Engineer: The target is a DUF1488 domain-containing protein from Burkholderia: MRDHSSRTMTDPTTCLTYPIVCDDLSLSFSAYGTGWGYVAIKLPADIIREKLGANMATREQMLAAFESNRDKITIAVHRHALPSDGRHIQLDKSDF

The starting minibinder is: SSRREKVEEVIEEAAEHLKEFFGDERTIRKAVKILKKGIKKVLKGESLNDIAEDIIDSLEEAGIPEEYRIYIAHLIMDYLAELV

Analyst: Every structure and binding outcome here is a computed prediction, not a measurement.

Engineer: How's binding affected by F21V in the binder?

Analyst: Negatively, in the prediction. F21, on helix 1, lies against the target's G37 and Y38, while the shorter valine reaches only Y38. Binder Y71 picks up target Y32, apparently without making up the loss. The starting design remains our reference.

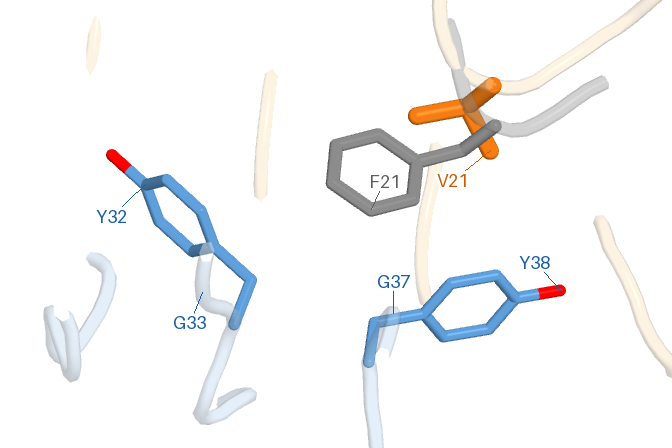
F21V near target Y32, G33, G37 and Y38, with the old side chain gray, the new one orange and target residues blue. Dashes in these pictures mark polar contacts in a single prediction; a bond that most other predictions lack is treated as absent in the text.

Engineer: Evaluate F21L: better binder, worse binder, or equivalent?

Analyst: A far worse predicted binder, so F21 stays. Leucine also keeps target Y38 and loses G37. A flat ring may suit the exposed backbone of a glycine better than a branched side chain does. The contacts don't explain why leucine fares worse than valine.

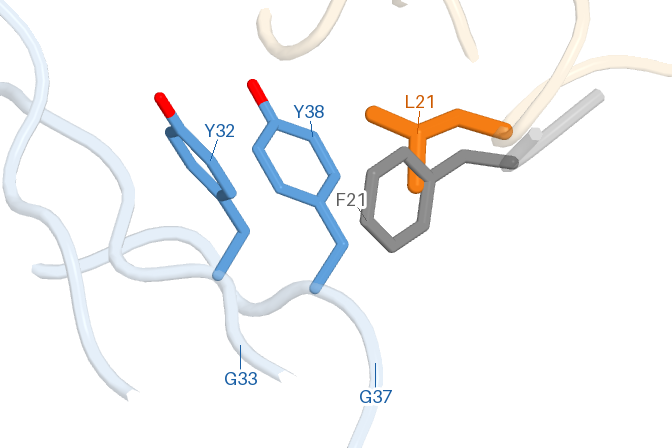
F21L with target Y32, G33, G37 and Y38.

Engineer: In the model, does M77V tighten or loosen the complex?

Analyst: It tightens the modelled complex, and M77V enters the reference. Both side chains touch target I20 from helix 4, and the neighbouring binder D78 now rests against target Y18. Compact, less flexible valine may let the helix seat more snugly.

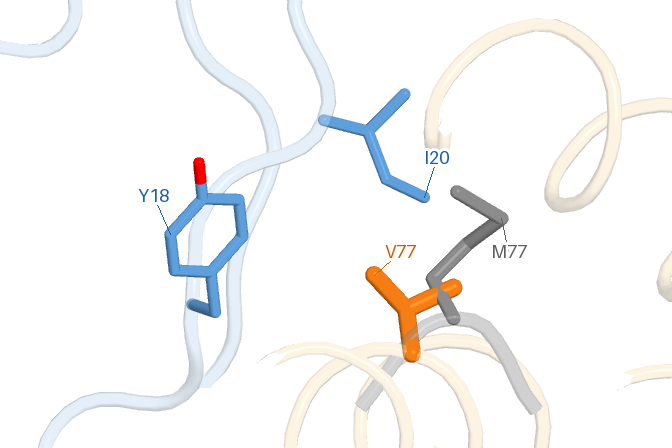
M77V beside target Y18 and I20.

Engineer: Would the K6L variant be a stronger or a weaker candidate?

Analyst: Neither; predicted binding is about the same, so K6 stays. This helix 1 position makes no lasting contact with the target as lysine or leucine. Binder D78 loses its packing against target Y18, at little apparent cost.

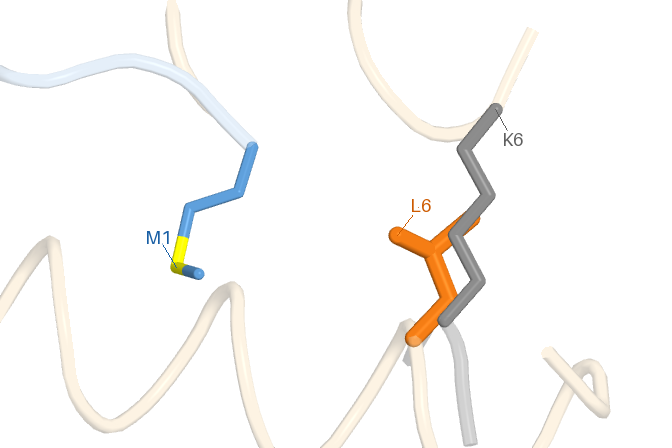
K6L with target M1.

Engineer: How's binding affected by A52L/Y79M?

Analyst: Negatively, the model predicts, and neither is kept. Leucine on helix 3 meets target I20 as alanine does, while methionine on helix 4 gives up Y79's hydrogen bond and packing with target H4. Binder N49, H74 and D78 also lose packing against target V21, I20 and Y18, respectively. Leucine may be wedging the surfaces apart, but this round can't separate the substitutions.

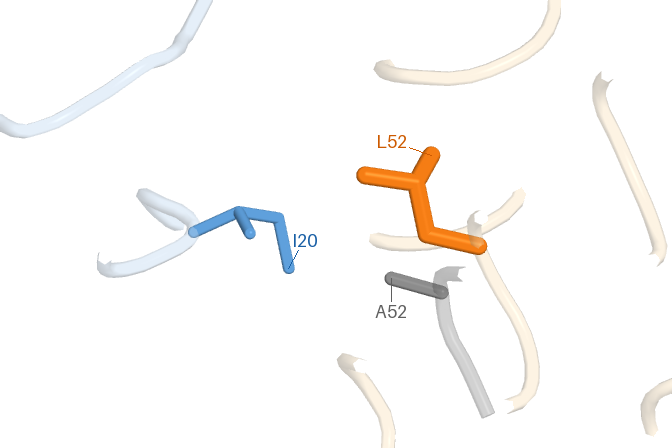
A52L beside target I20.

Engineer: Evaluate H17D: better, worse, or equivalent?

Analyst: A worse predicted binder, so it is dropped. Histidine on helix 1 leans against target Y32. Aspartate loses that and only grazes target H4, and binder D78's packing with target Y18 goes too. A short, charged side chain is probably a poor partner for the Y32 ring.

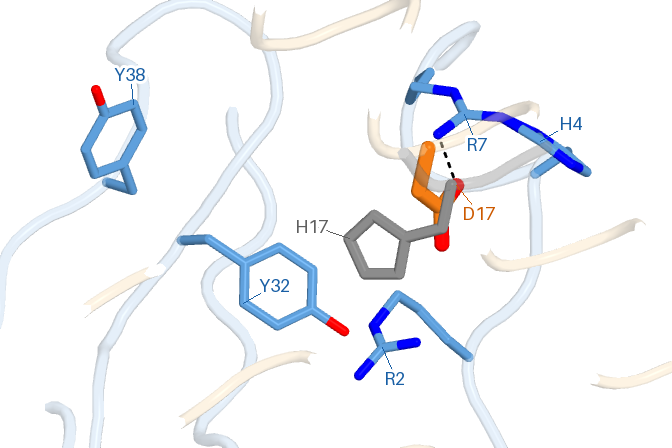
H17D with target H4, R7, Y32 and Y38.

Engineer: Does E20I/Y79P tighten or loosen the modelled complex?

Analyst: It loosens it greatly in the prediction, so the reference stands. Beforehand, E20 on helix 1 brushes target R7 and T34, and binder Y79 hydrogen-bonds to target H4. The variant can't be placed reliably, so its contacts are unknown. Proline lacks the backbone NH a helix needs and plausibly disrupts helix 4, though E20I may contribute.

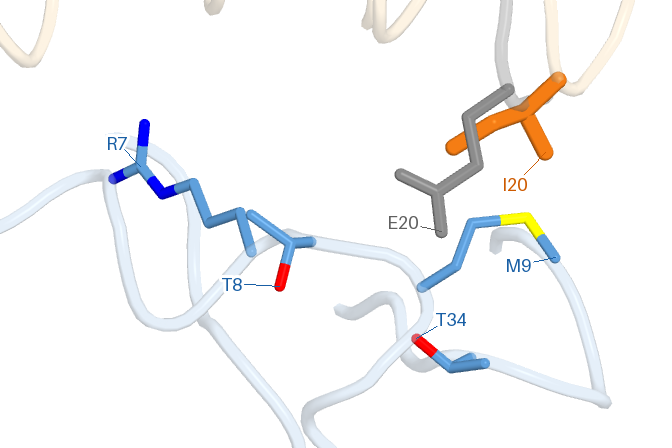
E20I, laid onto the earlier design's pose, near target R7, T8, M9 and T34.

Engineer: Would E67R/Y71F be a stronger or a weaker candidate?

Analyst: Stronger, by prediction, and both helix 4 substitutions join M77V in the reference. Position 67 has no persistent target contact either way. Binder Y71 touches target Y38, whereas phenylalanine also reaches S30 and Y32, although binder H74 slips off target I20. Shedding the hydroxyl may let the ring settle among the target's tyrosines, but the charge reversal at 67 could matter too.

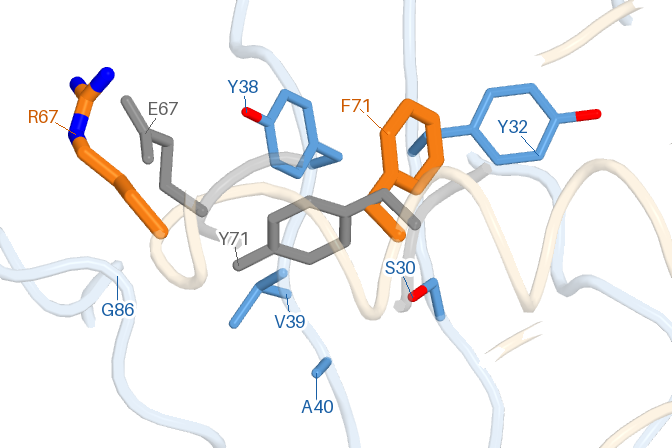
Y71F and E67R with target S30, Y32, Y38 and G86.

Engineer: How's binding affected by A52M/D78E?

Analyst: Negatively, as computed, so neither is carried forward. Methionine still touches target I20. Glutamate keeps D78's contact with target T17 and its hydrogen bond to the Y18 backbone, but loses the salt bridges to target R2 and R7. Binder N49 no longer packs against target V21, and binder E82 lets go of target H4. Either substitution could be responsible.

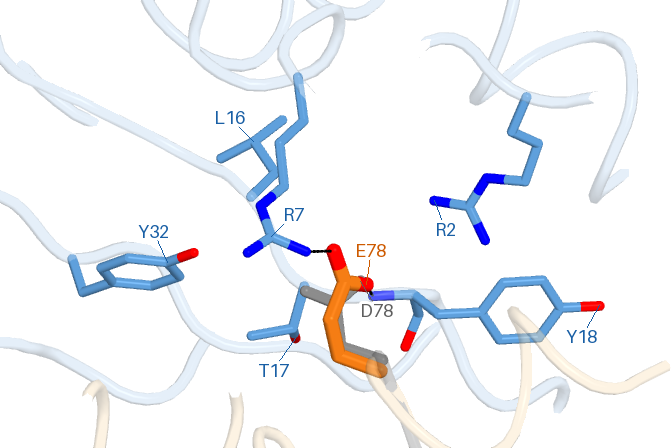
D78E with target R2, R7, T17 and Y18.

Engineer: Evaluate D78E/E82K: better, worse, or equivalent?

Analyst: Roughly equivalent in predicted binding, so the reference is unchanged. E78 again holds target T17 and the Y18 backbone without the salt bridges. Lysine, further along helix 4, loses E82's salt bridge to target R2 and hydrogen bond to H4. Binder F22 and H74 gain packing with target Y38 and I20, respectively, while binder L75 leaves target Y32. The links to the target's N-terminus look dispensable, which casts suspicion on A52M in the previous round.

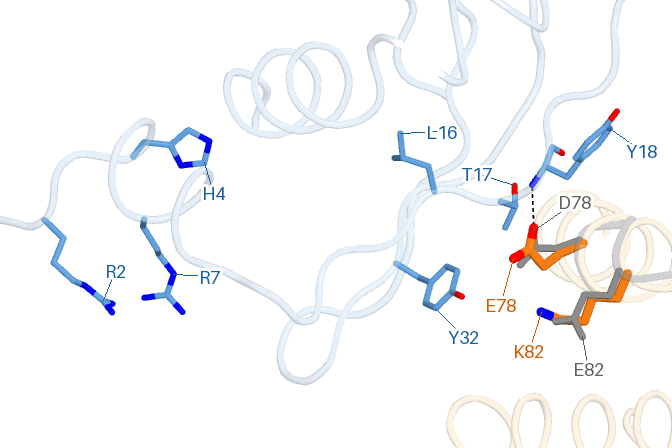
D78E and E82K with target R2, H4, R7, T17 and Y18.

Engineer: In the model, does H17I/A81S tighten or loosen the complex?

Analyst: It tightens the modelled complex, and both enter the reference. Isoleucine gives up histidine's hydrogen bond to target R7 but stays against Y32. Serine on helix 4 touches target Y18, as alanine does. A nonpolar partner for Y32 would fit aspartate's poor showing, but neither substitution is tested alone. The gain comes despite binder N49 losing packing with target V21 and binder E82 parting from target H4.

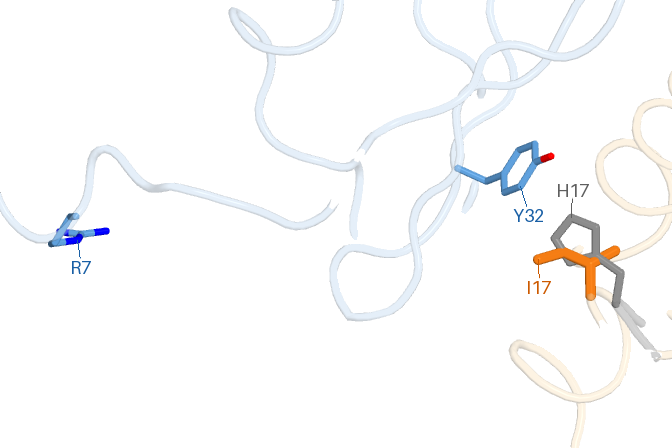
H17I beside target R7 and Y32.

Engineer: Would Y68L/D78Y be a stronger or a weaker candidate?

Analyst: Weaker, the prediction suggests, so both are dropped. Y68 on helix 4 rests on target Y38, which leucine hardly reaches. Tyrosine at 78 keeps aspartate's contacts with target T17 and Y18, including the backbone hydrogen bond, and adds Y32. The cost could lie in thinner cover of Y38 or in excess bulk at 78.

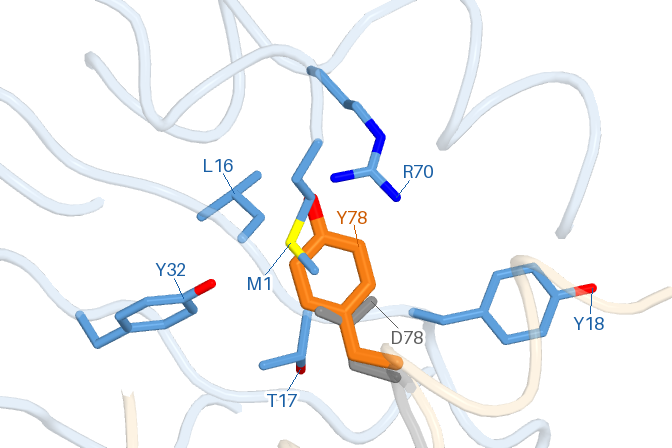
D78Y with target T17, Y18 and Y32.

Engineer: How's binding affected by F21H/Y68M?

Analyst: It isn't, really, in the model, and the reference stays. F21 now spans target Y32, G33, T34, G37 and Y38. Histidine touches only G37, but hydrogen-bonds to its backbone. Methionine merely skims target Y38, while binder F22 gains contact there and binder R67 meets target G86. These gains may offset the losses, and histidine preserves a flat ring at 21.

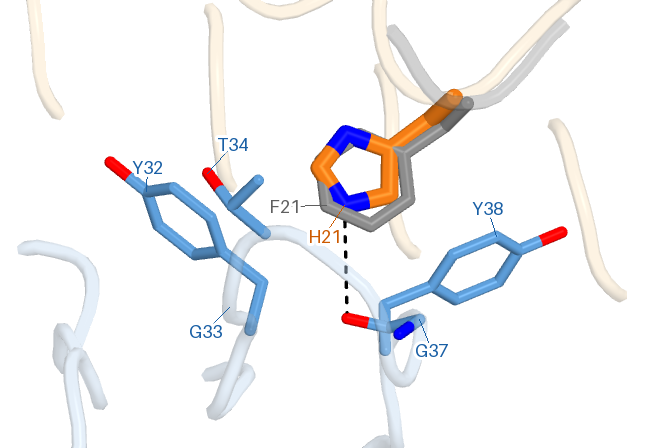
F21H with target Y32, G33, T34, G37 and Y38.

Engineer: Evaluate H74E/D78S: better, worse, or equivalent?

Analyst: A far worse predicted binder, and neither is kept. H74 on helix 4 hydrogen-bonds to the target's S28 and S30 side chains and the F29 and S30 backbone. Glutamate retains only the bonds to S30. Serine at 78 keeps the bond to target Y18's backbone but loses packing with T17 and Y18. Binder Y68 also leaves target Y38, and binder V77 shifts from target I20 to Y18. The broken histidine network is a likely cause, though D78S may share the blame.

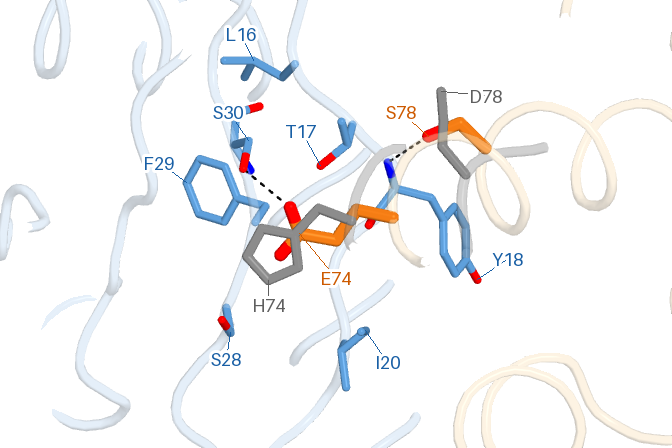
H74E and D78S with target T17, Y18, S28, F29 and S30.

Engineer: Does L48V tighten or loosen the computed complex?

Analyst: Neither; the modelled binding is about the same, so L48 stays. Leucine on helix 3 touches target Y18 and valine falls short, while binder N49 regains packing with target V21. The leucine contact seems either minor or easily compensated.

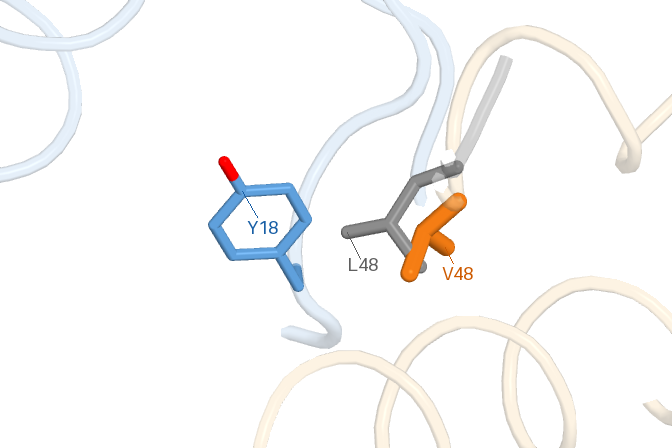
L48V near target Y18.

Engineer: Would I70Y be a stronger or a weaker candidate?

Analyst: Neither; it is predicted to be about equivalent and isn't adopted. Isoleucine on helix 4 just grazes target A40, whereas tyrosine lies against target H88. That new contact brings no evident benefit.

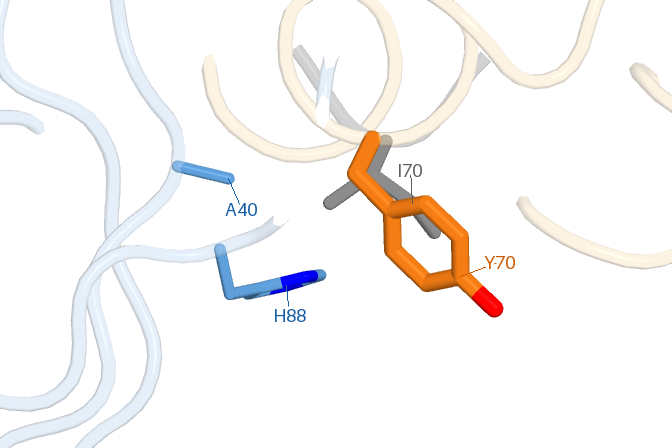
I70Y with target A40 and H88.

Engineer: Which design comes out best overall?

Analyst: The one carrying H17I/E67R/Y71F/M77V/A81S, which is predicted to bind far better than the start and has a confidently modelled interface. Its sequence is: SSRREKVEEVIEEAAEILKEFFGDERTIRKAVKILKKGIKKVLKGESLNDIAEDIIDSLEEAGIPERYRIFIAHLIVDYLSELV

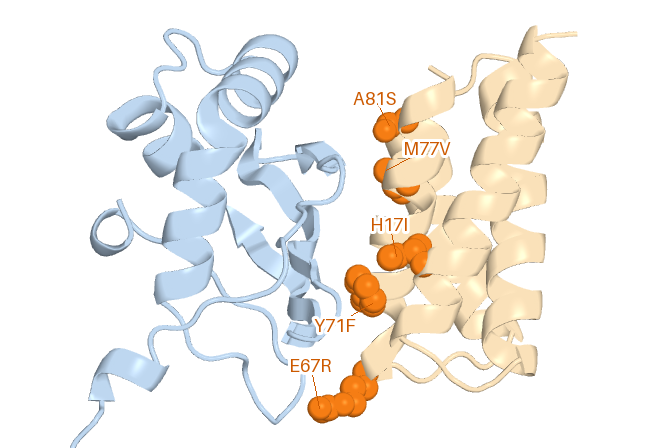
The whole final complex, with the target pale blue, the binder pale orange and side chains that differ from the start as orange spheres.

Engineer: What does this target want from a binder?

Analyst: The predictions favor aromatic and nonpolar cover for target Y32 and Y38, supplied by binder I17, F21, Y68, F71 and L75, with a flat ring at 21 beside target G37. Against target I20 they favor compact side chains: valine at 77, the only gain traced to a single substitution, and probably alanine at 52. The polar anchors appear to be binder H74, bonded to the target strand from S28 to S30, and binder D78 and N49, bonded to the backbone of target Y18 and V21. Binder R67 and S81 arrive in improved pairs, so their own value is unknown.

The predictions argue against valine or leucine at 21 and aspartate at 17. Paired substitutions also suggest avoiding bulk at 52, proline within helix 4, and the combinations H74E/D78S and Y68L/D78Y. Salt bridges to the target's N-terminus seem to count for less than a close fit along its strands and neighbouring loops.